# Minibinder mutations against an Arachidicoccus IPExxxVDY family protein

The target was an IPExxxVDY family protein from Arachidicoccus.

Target sequence: MKQGKSFLLDISDSYEAFFEDAILIGIVTSHKSYKFCLRLNKMLSFNFRLNTEIEIILRKKNRSYHFPVYQSDVRHSFIKHYLYDNRNDGEVLLPEFKNIDFVWLIKGAPSYDIQLNEMLQIINSMDGIQLATEIEHANLPNKQNLIF

Starting binder sequence: MSEREKRIAELKAQIPALQRVMGLVKSGDREKAKKKLAPFEKQGNKYLAEDLARAEATDDPKEFKRLAKEMIIRLIVRAMREIAILEN

This is the structural model for those sequences.
């Protein structure tokens, strides 16, 4: 079948629909996922916990790689927070950012800018955090890996 | 044909069907798009059910279009991932 290139291009333009209401954050930290989640919950009053209903599985090198997703909800709001482990057994969920340990997706928060800067300042001050920064999602070739 | 092969064929048929519904959403054919999306509501995903409920509740054609496009992309990506798993 000689249509693979056209098929991929047609779908990739549509991925932006998922990100239209999204903010993406990259985290570099020495913390493991469960410890980082506990610190966020304590310090910023989130309720991150593993979402066992979200399965991000990438098929590469004749095997499956699983990337856990932790979820925190905002009461009385459509805003959802998703924290992705960016690594599994040597594979990377977003290869564009090999040095990032967690990808943080905020959905439903287009008017979140002022609170976002304050949140990032607090996170960057936390012990064990090297960097927390907003990521531009418009030009990420592998952003479909975050869709569920 | 095995159950695995039947599932792969089903998923591969879903993708172009969903792409056609995306065309209906983009062209503003809301009622036809809703009708074509209704069968996917029962695929047991609470996130899809939440988005469908918002889409059915809204009077705003732009909000419907945004929600419908997101739902279609989520279904396509899920199908593509399942195909990749099952083919190995």
């Amino acid at each position: 079948m000689k249509q693979g290139k056209s098929f991929l291009l047609d779908i990739s333009d549509s991925y932006e629909a998922f990100f239209e209401d999204a903010i993406l954050i990259g985290i570099v930290t020495s913390h493991k996922s469960y410890k980082f989640c506990l610190r966020l919950n304590k310090m910023l009053s989130f309720n991150f916990r593993l979402n066992t209903e979200i399965e991000i599985i990438l098929r590469k090198k004749n095997r499956s790689y699983h990337f856990p997703v932790y979820q925190s909800d905002v009461r009385h709001s459509f805003i959802k927070h998703y924290l992705y482990d960016n690594r599994n057994d040597g594979e990377v969920l977003l290869p564009e950012f090999k040095n990032i340990d967690f990808v943080w997706l905020i959905k439903g928060a287009p008017s979140y800018d002022i609170q976002l800067n304050e949140m990032l300042q607090i996170i960057n001050s936390m012990d064990g955090i090297q960097l927390a920064t907003e990521i531009e999602h418009a030009n990420l070739p592998n952003k479909q890996n975050l869709i569920f | 044909m095995s159950e695995r092969e039947k599932r792969i064929a089903e998923l591969k048929a879903q993708i172009p069907a969903l792409q056609r519904v995306m065309g209906l959403v983009k062209s503003g054919d809301r009622e036809k798009a809703k009708k074509k999306l209704a069968p996917f509501e029962k695929q047991g995903n609470k996130y899809l059910a939440e988005d469908l409920a918002r889409a059915e509740a809204t009077d705003d054609p732009k909000e419907f279009k945004r929600l419908a496009k997101e739902m279609i992309i989520r279904l396509i990506v899920r199908a593509m991932r399942e195909i990749a798993i099952l083919e190995n």

All structures and outcomes described here were computed, and none was measured in an experiment.

## The middle of helix 4

The first candidate carried E70Q in binder helix 4. E70 had rested against target F18 and formed a salt bridge with target K107, while lying near the like charge of target D21. The candidate ranked about level with the starting design, which remained the parent. Q70 hydrogen-bonded to the target's D21, K107 and A17 backbone, and packed against its A17 and F18. The new hydrogen bonds and relief from repulsion probably offset the lost salt bridge.

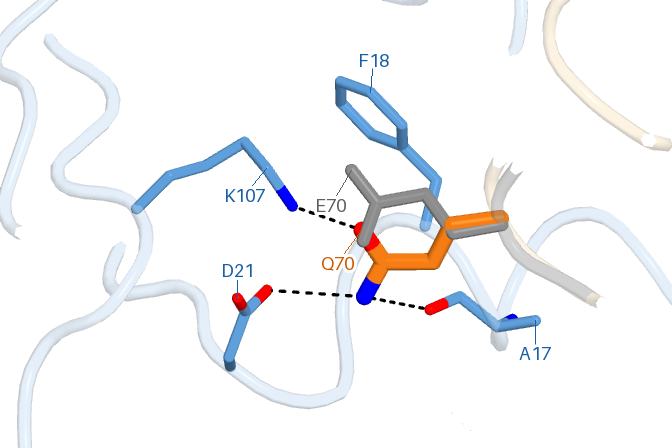
E70Q, with the old side chain in gray, the new one in orange, and target A17, F18, D21 and K107 in blue. Only one of the repeated predictions is pictured each time, with dashes for its possible hydrogen bonds; a bond that most other predictions lack is treated as absent in the text.

R74V replaced an arginine that lay against target F18 and F148 and hydrogen-bonded to the F148 backbone. It was computed to be strongly unfavorable. Valine still touched both phenylalanines, but its side chain could not donate a hydrogen bond, suggesting that nonpolar contact alone was insufficient here.

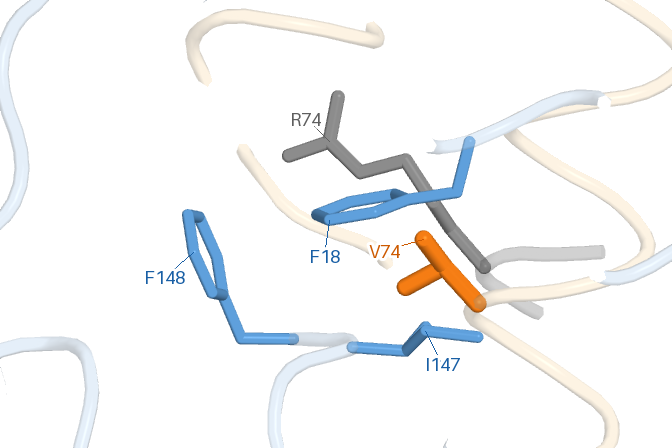
R74V beside target F18, I147 and F148.

R78N changed a helix 4 arginine with no consistent target contact. This candidate ranked better and became the parent. N78 only grazed target F148, and the salt bridge between binder E50 and target K80 dropped out, so the contacts did not readily explain the gain.

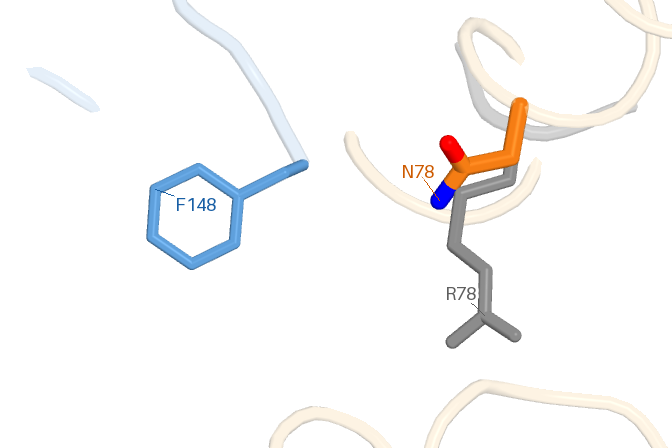
R78N next to target F148.

R74Q returned to the arginine that bonded to the target's F148 backbone and, in this parent, packed against its F18, I147 and F148. The candidate ranked far worse and could not be placed reliably on the target. Since neither valine nor polar glutamine substituted well, the site probably depended on arginine's reach and positive charge.

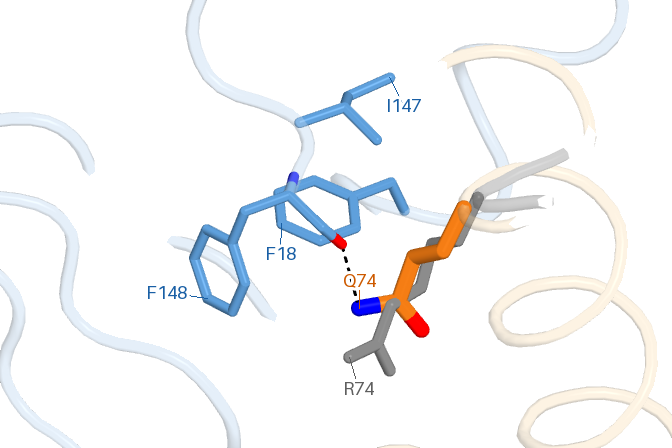
R74Q with target F18, I147 and F148.

## Helix 1 and the target's N-terminal segment

Q19E and R20Q were made together in helix 1. Q19 had brushed target L8 and I11, whereas R20 had no lasting contact. The pair was computed to be favorable and was carried forward. E19 lightly touched target F7, and Q20 stayed off the interface. Both mutations lowered the binder's net charge, which may have helped, but the sparse contacts offered no clear explanation and neither mutation could be credited alone.

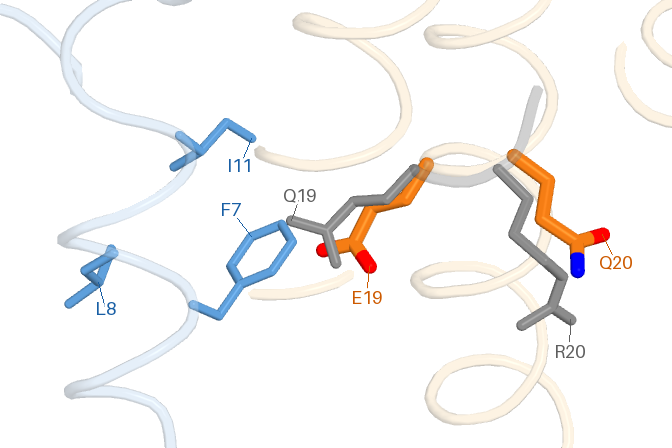
Q19E and R20Q with target F7, L8 and I11.

## Along the face of helix 4

V77L enlarged a side chain nestled against target Y15 and I147. It ranked far below the parent. L77 kept I147 but lost Y15. Farther along, binder R81 lost its packing against target I56, and binder N88 its backbone hydrogen bond with target R59. The extra bulk may have shifted the end of the helix.

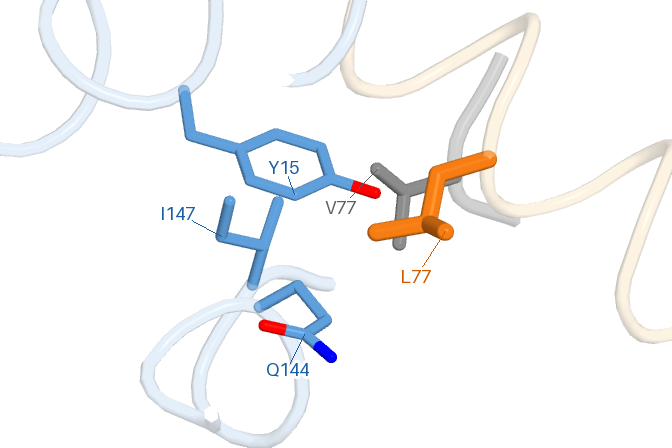
V77L among target Y15, Q144 and I147.

Near the end of helix 4, A84K replaced an alanine in glancing contact with target R59. The ranking was essentially unchanged, and the parent was kept. K84 packed against R59, although bringing positive charges together may have cancelled any benefit.

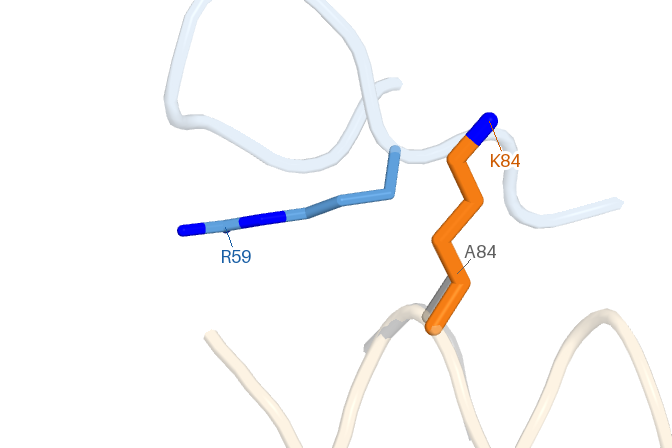
A84K beside target R59.

R66D reversed the charge of a residue that had formed a salt bridge with target D21. The mutation was computed to be unfavorable. D66 lost the bridge and sat near target E20, so attraction to this acidic patch probably gave way to repulsion. New packing between binder Y47 and target Q71 did not make up for it.

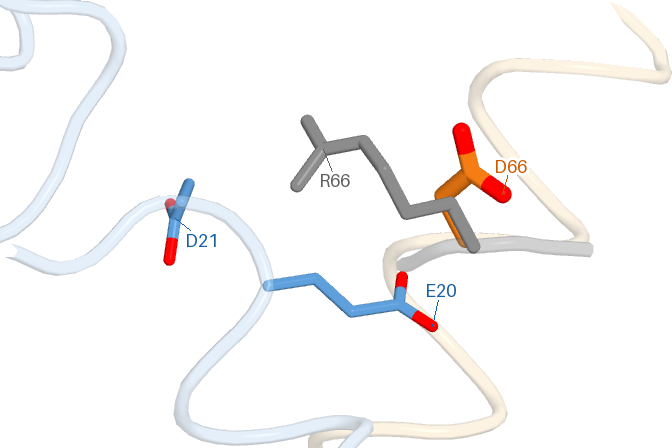
R66D with target E20 and D21.

R81L replaced an arginine that leaned on target I56 and hydrogen-bonded to the target backbone at Q144, N145 and I147. It ranked far worse, and the prediction yielded no dependable arrangement of the complex. A leucine side chain could not donate hydrogen bonds to backbone carbonyls, so the mutation likely removed a polar anchor.

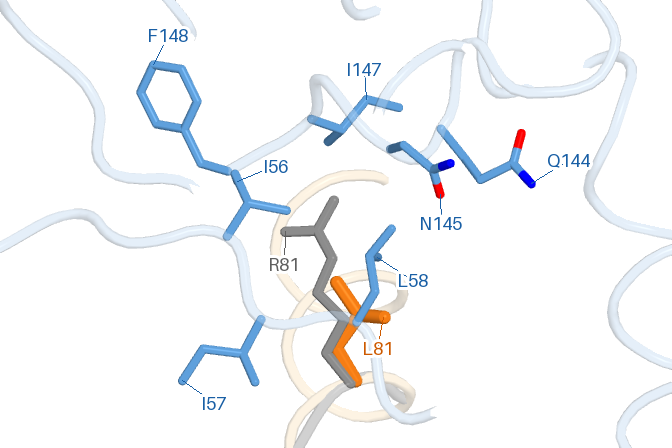
R81L laid onto the parent's pose, near target I56, Q144, N145 and I147.

The next candidate combined E31A in helix 2 with I73V in helix 4. E31 had made no regular target contact, while I73 lay against target S14 and Y15. The pair was computed to be roughly neutral and was not kept. A31 remained out of contact and V73 retained both partners, suggesting that a slightly smaller branched side chain could cover this surface.

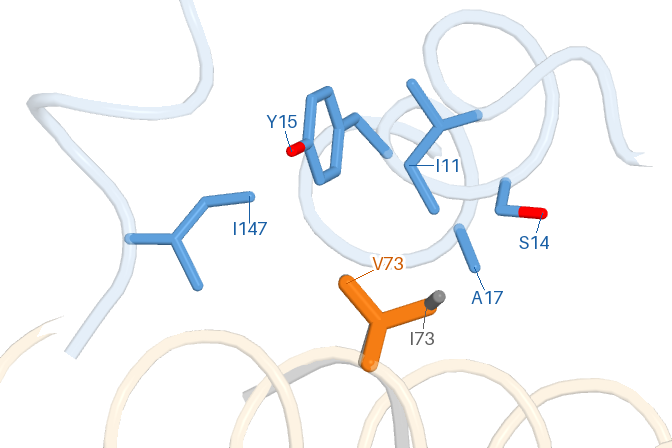
I73V with target I11, S14, Y15, A17 and I147.

## Helices 3 and 4 at the target's C-terminus and strands

E50Y in helix 3 was paired with R81W. In this parent, E50 again formed its salt bridge with target K80, while R81 touched target I56 and bonded to the target backbone at Q144, N145 and I147. The combination was computed to be highly unfavorable, and the binder's placement became uncertain. Loss of the arginine's hydrogen bonds was a plausible cause, as with R81L, though the effect of E50Y could not be separated.

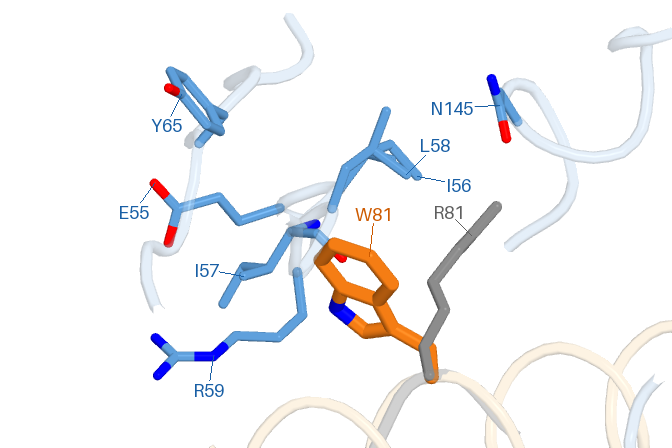
R81W superimposed on the parent's pose, with target residues including I56, R59, Y65 and N145.

E70L put a nonpolar side chain in place of the glutamate that touched target A17 and F18, paired with target K107 and sat near target D21. This candidate ranked far worse. L70 kept only F18. Binder R74 also lost its packing against target F18 and I147, although binder I73 gained contact with I147. Given that glutamine had been tolerated, position 70 appeared to need a polar partner for the nearby target charges more than a negative charge of its own.

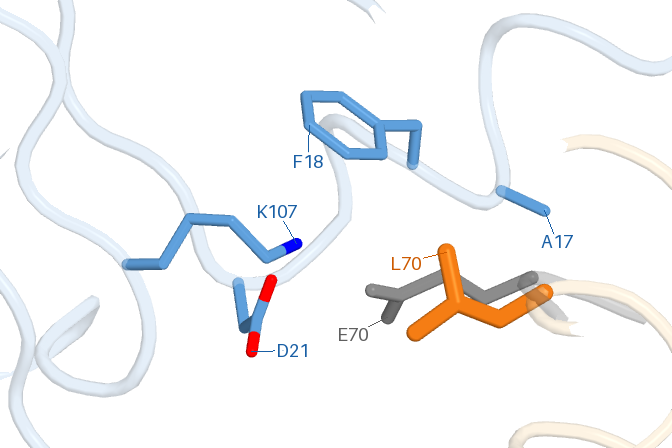
E70L surrounded by target A17, F18, D21 and K107.

V77M and I83A came together in helix 4. V77 had sat against target Y15 and I147, and I83 had no persistent partner on the target. The candidate ranked worse than the parent. M77 kept both contacts and reached target Q144, while A83 stayed clear of the interface. Binder N88 lost its backbone hydrogen bond with target R59, as it had with V77L. That shared loss suggested that larger residues at 77 disturbed the helix end, although I83A may also have contributed.

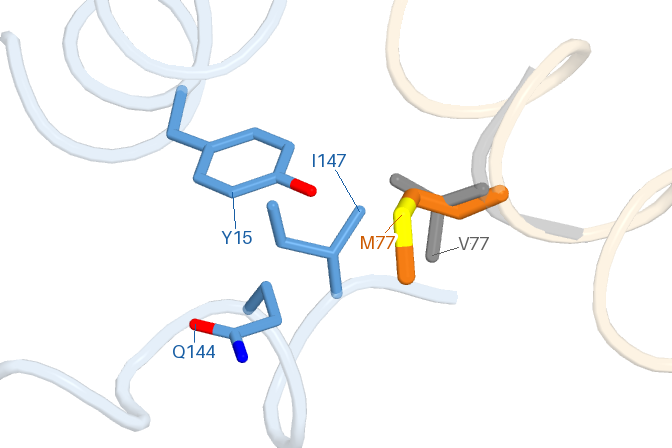
V77M beside target Y15, Q144 and I147.

L48E changed a helix 3 leucine that only skimmed target F148. It ranked better, and the candidate became the parent. E48 had no stable target contact, but binder K46 regained a salt bridge with target E53 that had been present at the start. Binder I73 picked up target F18 and I147, while binder R74 lost I147. The benefit was probably indirect, perhaps through a small change in how the helices sat on the target.

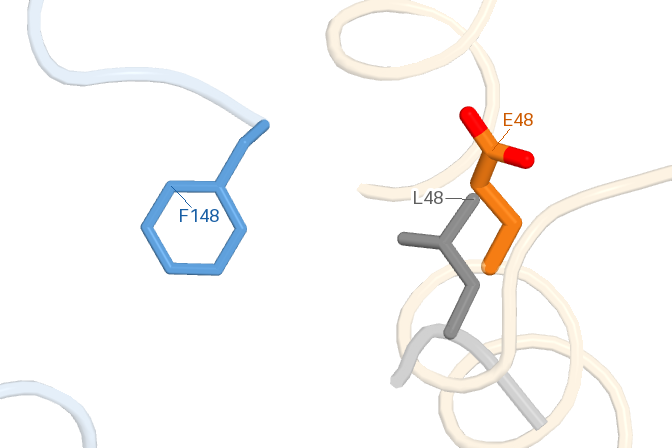
L48E and target F148.

## Flanking contacts on helices 1, 3 and 4

E19R was combined with E50M. In this parent, E19 rested against target F7 and E50 formed the salt bridge with target K80. Together they were computed to be strongly unfavorable. R19 made only faint contact with target F7 and I11, and M50 had no steady partner, though binder K69 gained packing against target A17. Either the lost bridge or the charge reversal on helix 1 could have been responsible. The earlier gain with R78N, despite loss of the same bridge, cautioned against blaming the bridge alone.

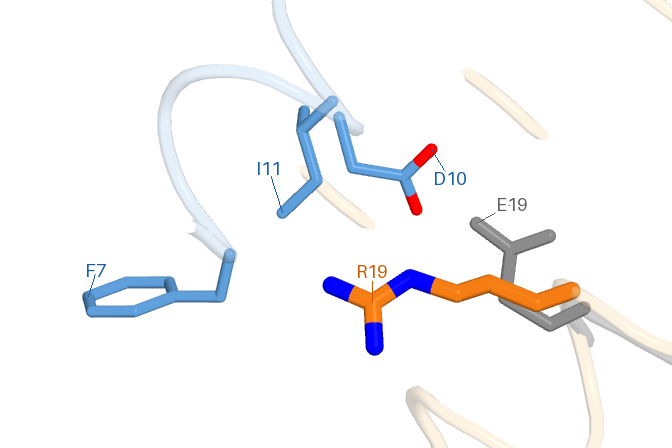
E19R with target F7, D10 and I11.

A84E placed an acid where alanine had just reached target R59. The candidate ranked about the same, so the parent stood. E84 packed against R59 without forming a salt bridge. With lysine and glutamate both making little difference, this position seemed insensitive to charge.

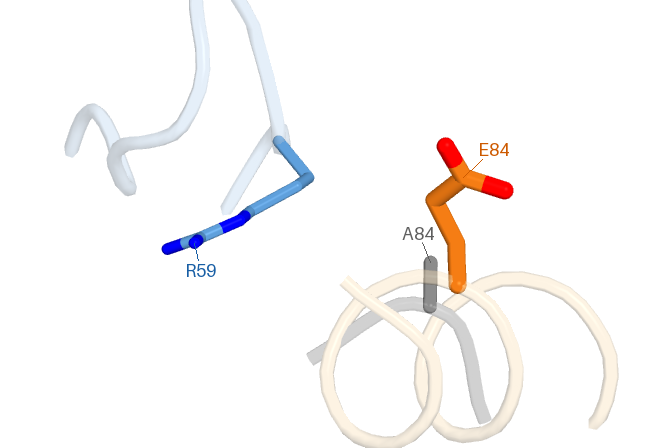
A84E next to target R59.

R54L in helix 3 was made alongside R81L. R54 had lain against target F78, while R81 touched target I56 and hydrogen-bonded to the target backbone at Q144 and I147. The pair ranked far worse, with no trustworthy placement of the binder. R81L alone had done the same to an earlier parent, so it probably sufficed here, and little could be learned about R54L.

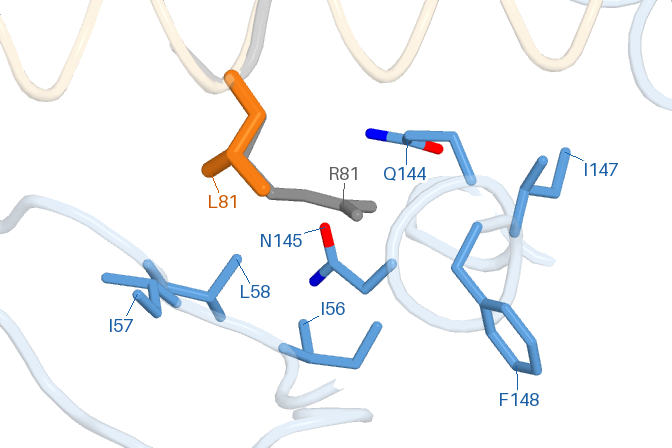
R81L overlaid on the parent's pose, with target residues including I56, Q144, I147 and F148.

Y47L in helix 3 was paired with I85M in helix 4. Y47 had hydrogen-bonded to target N51 and Q71 and packed among target I54, Y82 and F148, while I85 touched target I57. This candidate was computed to be very unfavorable. L47 held none of the tyrosine's contacts, and binder I73 lost target F18, whereas M85 kept I57 and added target S64. Removal of the aromatic ring and its hydroxyl was the likelier cause, though neither mutation was tested alone.

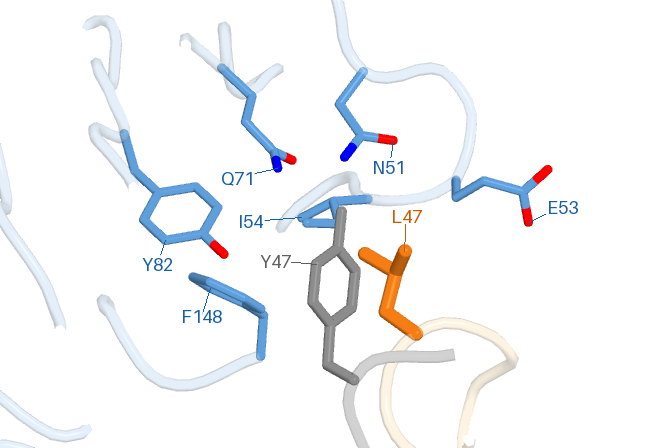
Y47L among target N51, E53, I54, Q71, Y82 and F148.

## The whole interface

The best design was the parent established by L48E. It carried Q19E, R20Q, L48E and R78N, ranked far better than the starting design, and had a confidently predicted interface.

Final binder sequence: MSEREKRIAELKAQIPALEQVMGLVKSGDREKAKKKLAPFEKQGNKYEAEDLARAEATDDPKEFKRLAKEMIIRLIVNAMREIAILEN

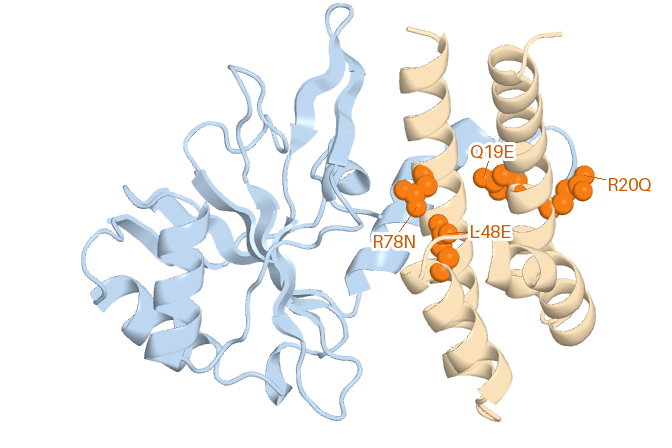
The final complex, with the target in pale blue, the binder in pale orange, and side chains that differ from the start as orange spheres.

The predictions favored a binder whose helix 4 presented arginines at 74 and 81, long hydrogen-bond donors able to reach the backbone at the target's C-terminus. They also favored a compact valine at 77 against target Y15 and I147, isoleucine or valine at 73 against target S14 and Y15, and glutamate or glutamine at 70 beside target K107. Arginine at 66 suited the acidic patch around target D21. On helix 3, the preferred designs kept Y47, with its ring packing and hydrogen bonds, and E50 opposite target K80, although the evidence for both came only from paired mutations.

The computed gains arose at the margins of the interface, from N78, E48 and the E19 and Q20 pair, while position 84 accepted either charge. The predictions argued against replacing R74 or R81, enlarging V77, making position 70 nonpolar, placing an acid at 66 and, less certainly, giving up Y47 or the acidic pair E19 and E50.